# Tuning a nanobody against a PilZ domain protein

The starting design was a nanobody (VHH) set against a PilZ domain-containing protein from Bacillaceae. Every structure and outcome here is a model's prediction, not an experimental finding.

Target: MRYRREESFRYKFITPLYCFYSIGNKEEQLKDGKILDLSPNGLRLETSIDLPLATTSIHLTFGLNSNSIRVTGDIQWKKTYSKTCIAGLQLQNDEALKQKIINELKEYVKRERKSGLLNKH

Starting nanobody: QVQLQESGGGLVQAGGSLRLSCAASGGTSDILQMAWFRQAPGKAREFAAGIRWMDGKADYEDSVKGRFTISRDNAKNTMYLQMNSLKPEDTAVYYCAAWVGGPGGGDYKEEDFQYWGKGTQVTVSS

Here is the predicted structure of the unmutated complex.
């Protein structure tokens, strides 16, 4: 069903997606992170540092399919480990950006299927 | 489609300096990292230096650290490699590469880069 697929467009990456992020301010303190899964409304972010309070915005830049995507997310939860932090973010996306993420994920999945077919030849 | 053109290669004596340039055109707003790779005669192509496009944070292979400086000019969509204290073992074809995102990345693995220049020859004589 189309509406269920749109709401279930959370894709779990086999190899986490490398991203850049900044905390609170969009400026100068750019850090590295990894996106574990992505949907139009949310993502899980893995970092090498502890992340701040849930009210703090995280600004992310990442690429799919040769296009850069910029989103802002609010931390909903986090789990802190000795060397990493994993956080769930709710994205502040308007409908245009949600549709862009949907389209990029659909394209990405198509490329993965074609890659799998080519490997069988 | 991002297109990359290297320039600035040439012949130089050991201890000398060269500055390489890589001009990017096409979908340059999608570039997240750029790098210089080099291929010495008879050897595999290896990472030399890389730069995060958004903030200019640089990373270097150990053998060039302290001698090479990578930089970028966002207004000109151009990456530079200043190579000082050159040694004969720096002789190689130097390739400019661009990464526009995807799984992997961040560690400057050759297989992650989608766009490549044709290379520019650097020859360091004894």
């Amino acid at each position: 069903m189309r509406y269920r697929r749109e709401e279930s467009f959370r894709y779990k990456f086999i190899t986490p997606l490398y991203c850049f992020y900044s905390i609170g301010n969009k400026e100068e303190q750019l850090k590295d992170g990894k996106i574990l899964d992505l949907s139009p409304n949310g993502l899980r972010l893995e970092t090498s540092i502890d992340l701040p309070l849930a009210t703090t915005s995280i600004h992310l830049t990442f690429g799919l399919n040769s296009n850069s995507i910029r989103v802002t997310g609010d931390i909903q939860w986090k789990k802190t480990y000795s060397k990493t932090c994993i956080a769930g973010l709710q994205l502040q996306n308007d409908e245009a950006l949600k549709q862009k993420i949907i389209n990029e994920l659909k394209e990405y999945v198509k490329r993965e299927r074609k890659s799998g077919l080519l490997n069988k030849h | 489609q991002v297109q990359l053109q290297e320039s600035g290669g040439g012949l130089v004596q050991a201890g000398g300096s060269l500055r390489l340039s890589c001009a990017a055109s096409g979908g340059t707003s999608d570039i997240l990292q750029m790098a210089w790779f080099r291929q010495a005669p008879g050897k595999a192509r290896e990472f030399a230096a890389g730069i995060r496009w958004m903030d200019g944070k640089a990373d270097y292979e150990d053998s060039v650290k302290g001698r090479f400086t990578i930089s970028r000019d966002n207004a000109k969509n151009t990456m530079y490699l200043q190579m000082n204290s050159l040694k004969p073992e720096d002789t190689a074809v130097y390739y400019c590469a661009a990464w526009v995102g995807g799984p992997g990345g961040g560690d400057y693995k050759e297989e992650d880069f989608q766009y490549w220049g044709k290379g520019t020859q650097v020859t360091v004589s004894s």

Residues are numbered sequentially along each chain, without an antibody numbering scheme.

All three binder loops met the target. In CDR1, D30 hydrogen-bonded to target S68, L32 rested against target F20, T61 and F62, and Q33 adjoined F20. In CDR2, R52 formed a salt bridge with target D32, while M54 and D55 lay against target L30. In CDR3, W99 met target Y18, G102 made a backbone hydrogen bond with target G63, and P103 nestled against target T15, L17 and Y108.

Each round applied one or two swaps to the incumbent, the best design so far.

## Round 1: G105L and Y115H

Judged against the incumbent, the G105L and Y115H variant's predicted hold on the target was far looser. These CDR3 positions had only grazed target Y18 and S66, respectively. The variant could not be placed reliably, and those faint contacts do not explain why.

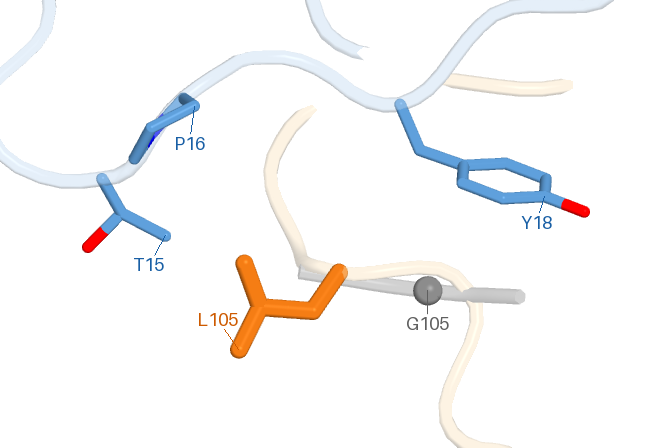
G105L near target T15, P16 and Y18, with the old side chain gray, the new one orange and target residues blue. Each close-up shows one of several predicted models, with close polar atoms joined by dashes; the text goes by what most predictions agree on, which may be fewer bonds.

## Round 2: G102I

G102I in CDR3 likely made a far poorer binder than the incumbent. Glycine had bonded backbone to backbone with target G63, whereas isoleucine left the binding mode uncertain. Having no side chain, glycine permits close approaches and unusual turns, which this spot may require.

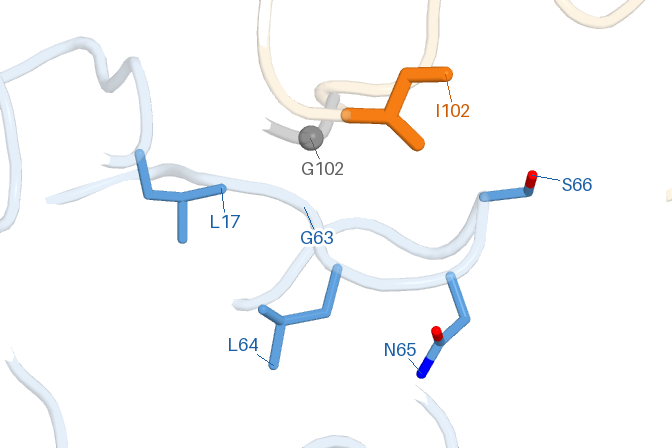
G102I beside target L17 and G63 to S66.

## Round 3: G102D and G104T

The binder bearing G102D and G104T greatly underperformed the incumbent in the prediction. G102 had supplied the bond to target G63, while G104 had skimmed target T15, P16 and Y18. No dependable complex emerged, and either added side chain could have disturbed CDR3.

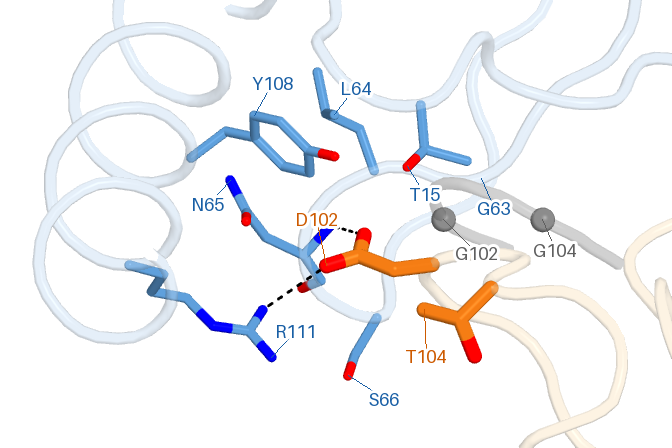
G102D and G104T with target T15, G63 to S66, Y108 and R111.

## Round 4: D30F and G104V

With D30F and G104V, the modelled hold was much looser than the incumbent's. Binder D30 had hydrogen-bonded to target S68, which a phenylalanine side chain cannot do, and valine added bulk to CDR3. With both changed and the placement unresolved, neither could be singled out.

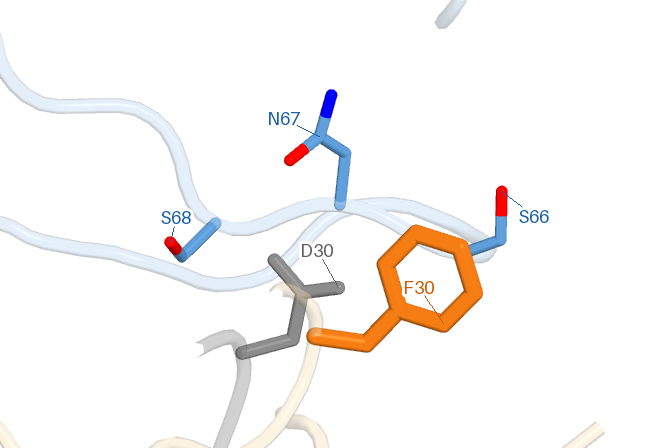
D30F beside target S66, N67 and S68.

## Round 5: R52F

R52F in CDR2 was predicted to give a far poorer binder than the incumbent. Arginine had leaned on target F20, hydrogen-bonded to the backbone of target L30 and paired with target D32. Phenylalanine yielded no trustworthy arrangement, probably because a nonpolar ring replaces neither the hydrogen bond nor the charge.

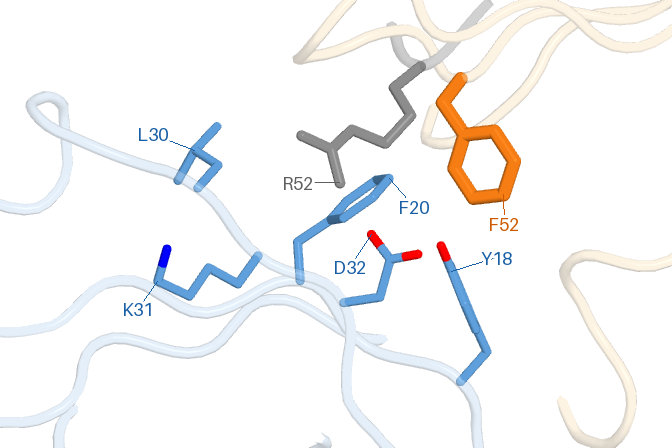
R52F among target Y18, F20, L30, K31 and D32.

## Round 6: D30E and Q33L

The binder bearing D30E and Q33L outperformed the incumbent in the model. In CDR1, the longer E30 kept the bond to the backbone of target S68 but gave up the other S68 bond and the N67 contact. L33 met target F20 as glutamine had, now with a nonpolar side chain suited to an aromatic ring.

Elsewhere, binder G102 gained a backbone bond with target Y18, and P103 left target Y108. Credit could not be divided between the swaps, and both passed into the new incumbent.

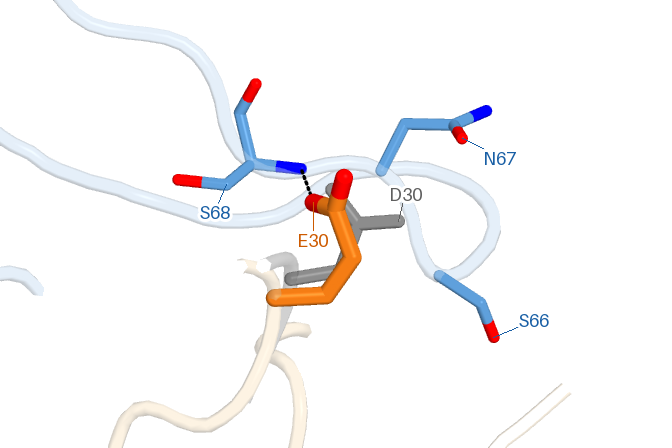
D30E beside target S66, N67 and S68.

## Round 7: G105F

Against the incumbent, the G105F variant's computed hold was looser. Phenylalanine settled against target Y18, which glycine had only brushed, and binder E30 and P103 regained contacts with target S68 and Y108. However, binder L33 parted from target F20, R52 stopped leaning on target L30, and G102 lost its Y18 bond. The ring may have won its contact by shifting the wider interface.

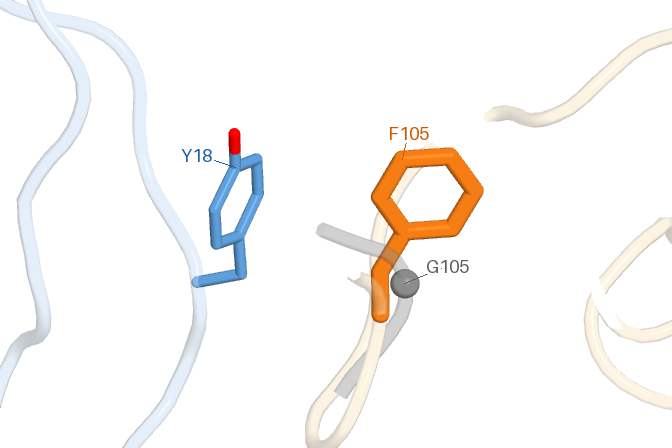
G105F next to target Y18.

## Round 8: G102E

G102E likely made a poorer binder than the incumbent. Glutamate hydrogen-bonded to the backbone of target N65 and S66 and formed a salt bridge with target R111, while binder E30 and P103 again recovered their contacts. Yet glycine's backbone bonds to target Y18 and G63 disappeared. Close backbone pairing apparently mattered more than the new polar links.

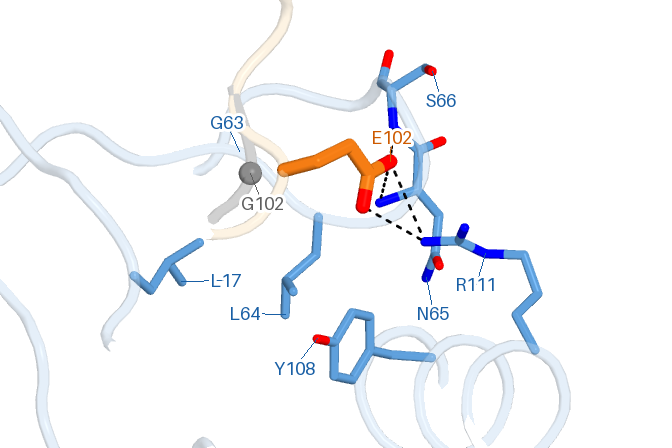
G102E with target L17, G63 to S66, Y108 and R111.

## Round 9: M54L

The binder bearing M54L was predicted to outperform the incumbent. In CDR2, leucine kept methionine's contacts with target L30 and T61 and added F20. Its branched, less flexible side chain plausibly fitted this largely nonpolar patch better. Binder P103 returned to target Y108, although binder L32 left target T61 and R52 no longer rested on target L30. This variant became the incumbent.

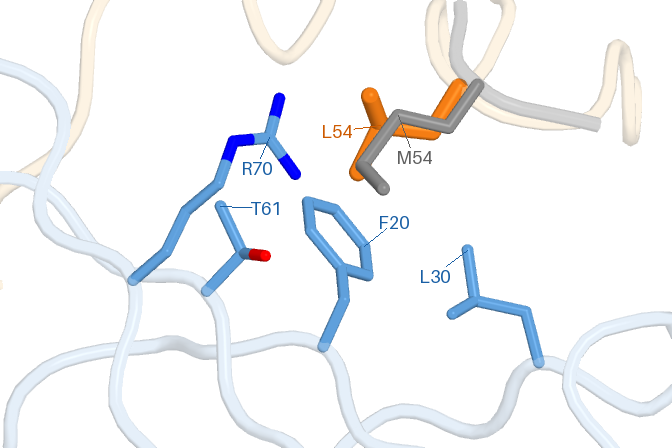
M54L with target F20, L30, T61 and R70.

## Round 10: D55A and G106P

D55A with G106P left the predicted hold far looser than the incumbent's. D55 in CDR2 had lain against target L30, and G106 in CDR3 had been at the fringe of target Y18. Alanine shortens a side chain and proline stiffens a backbone, but with no credible complex the cause stayed open.

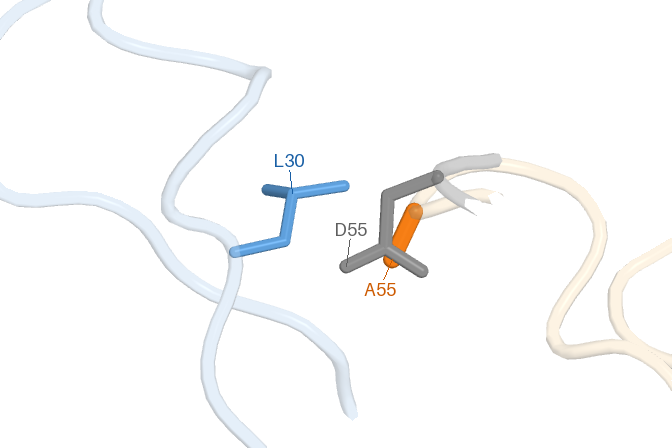
D55A next to target L30.

## Round 11: G102Y and Y115S

G102Y and Y115S together likely made a much poorer binder than the incumbent. G102 had bonded to the backbones of target Y18 and G63, while Y115 had scarcely reached target S66. The variant found no convincing fit, consistent with a need for glycine at 102, though Y115S may have contributed.

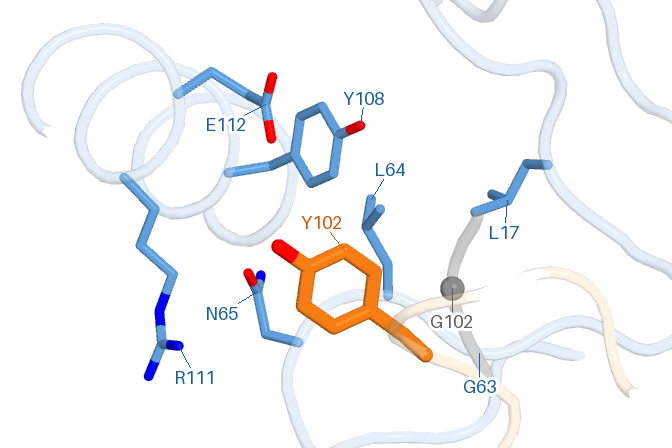
G102Y with target L17, G63 to N65, Y108, R111 and E112.

## Round 12: L32A and G104V

The binder bearing L32A and G104V fell far short of the incumbent in the model, and its placement was uncertain. Binder L32 had pressed against target F62, which alanine would struggle to reach. Valine also replaced a lightly engaged CDR3 glycine, so the trimmed leucine could not be blamed alone.

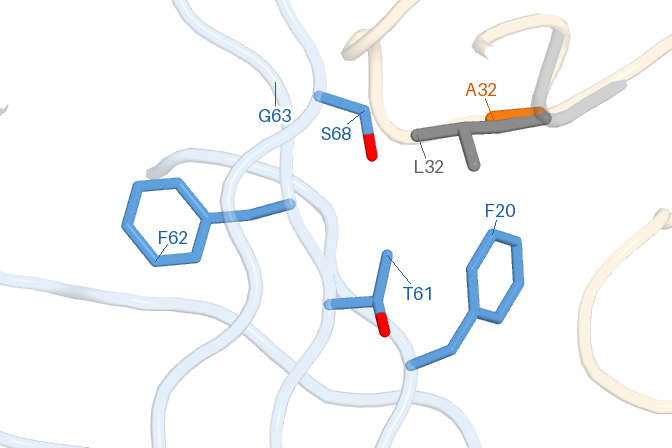
L32A, laid onto the earlier design's pose, with target F20, T61, F62, G63 and S68.

## Round 13: L33P and V100T

The L33P and V100T variant's expected hold was far looser than the incumbent's. Binder L33 had met target F20, and V100 had met target S66. Proline may have distorted CDR1, or threonine's hydroxyl may have been unwelcome in CDR3; no reliable structure settled the question.

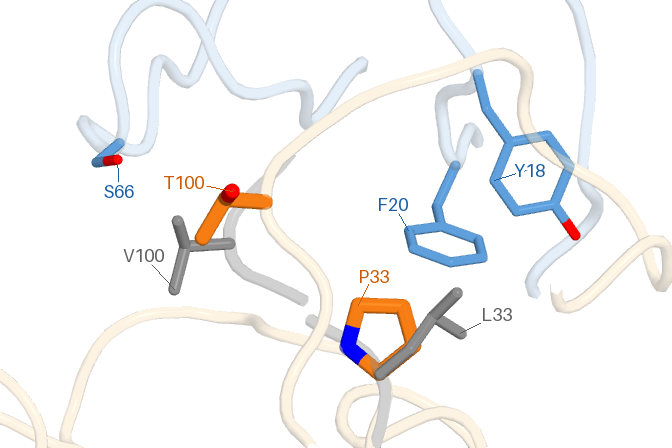
L33P and V100T, laid onto the earlier design's pose, with target Y18, F20 and S66.

## Round 14: E30D and P103R

E30D with P103R likely made a better binder than the incumbent. The restored aspartate made both hydrogen bonds to target S68 and touched S66 and N67. R103 exchanged proline's contacts with target T15, L17 and Y108 for a salt bridge with E112, on a target helix.

The bridge from binder R52 to target D32 reappeared, while binder L33 left target F20 and G102 lost its bond to target Y18. The added polar pairing may explain the gain, but neither swap was tested alone. Both were carried forward.

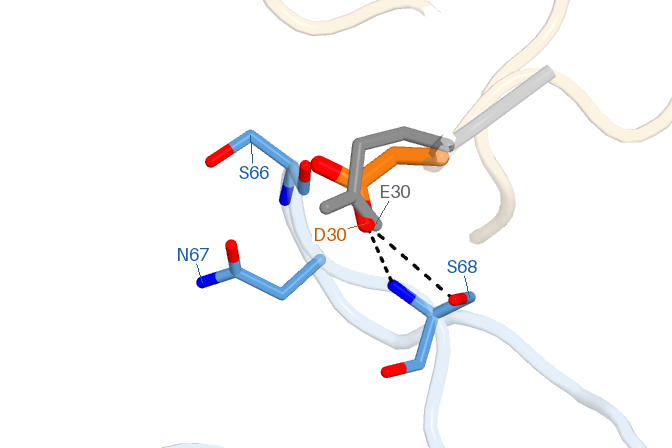
E30D beside target S66, N67 and S68.

## Round 15: L54D and D55W

The binder bearing L54D and D55W was computed to underperform the incumbent by a wide margin. D54 formed a salt bridge with target R70 but abandoned leucine's contacts with target F20, L30 and T61. W55 kept the contact with target L30 and added F20. Those gains seemingly could not offset a charge beside the nonpolar patch, although tryptophan's bulk may also have hurt.

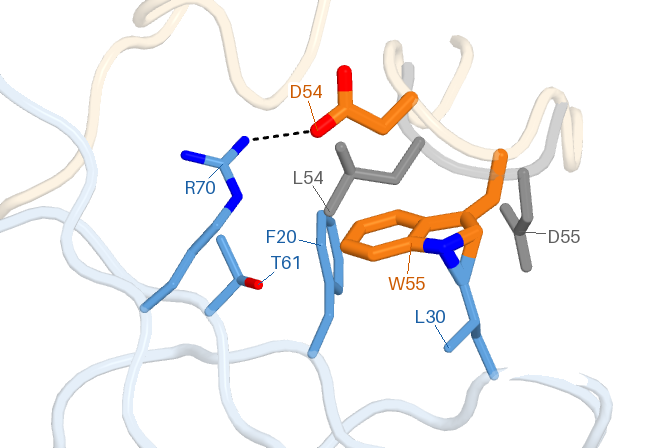
L54D and D55W with target F20, L30, T61 and R70.

## Round 16: L54P

The L54P variant's predicted hold was neither clearly firmer nor looser than the incumbent's. Proline lost target T61 but still covered target F20 and L30, suggesting that those two were the more important partners. The incumbent kept its leucine.

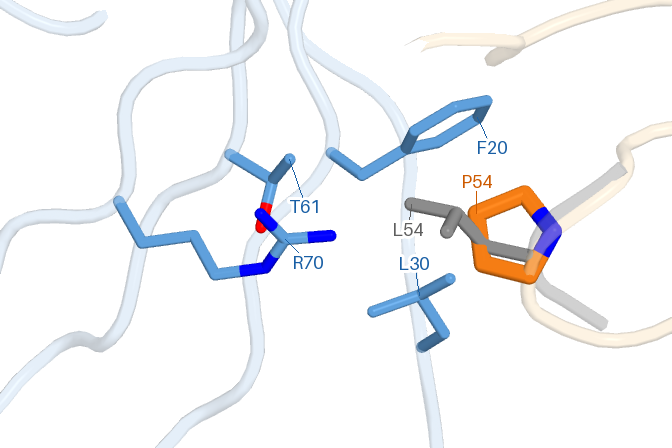
L54P with target F20, L30, T61 and R70.

## The resulting design

The round 14 design was best overall, with a confidently modelled interface and far better predicted binding than the start. It carried Q33L, M54L and P103R, and its L33 lay against target Y18.

Final nanobody: QVQLQESGGGLVQAGGSLRLSCAASGGTSDILLMAWFRQAPGKAREFAAGIRWLDGKADYEDSVKGRFTISRDNAKNTMYLQMNSLKPEDTAVYYCAAWVGGRGGGDYKEEDFQYWGKGTQVTVSS

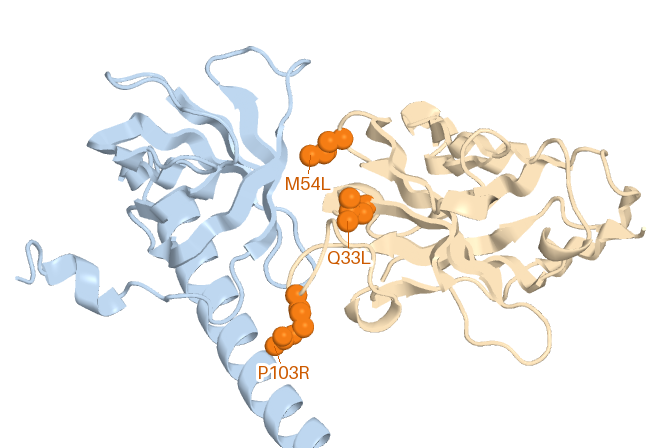
The whole final complex, target pale blue and binder pale orange, with side chains that differ from the start as orange spheres.

## What this target wants

The predictions favored nonpolar cover for the target's Y18, F20, L30 and F62, supplied by binder leucines at 32, 33 and 54 and by W99. Proline served about as well at 54.

Around that core, they favored binder R52 facing target D32, an acidic residue at binder position 30 bonding to target S68, and G102 meeting the backbone of target G63. R103 opposite target E112 belonged to the best design, though its own contribution was never isolated.

They disfavored replacing R52 with a nonpolar ring or adding a side chain at binder position 102. Variants altering binder glycines 104 to 106 also fared worse, though mostly alongside other swaps. Above all, the predictions warned against gaining a salt bridge or aromatic contact at the expense of close backbone pairing or the nonpolar core.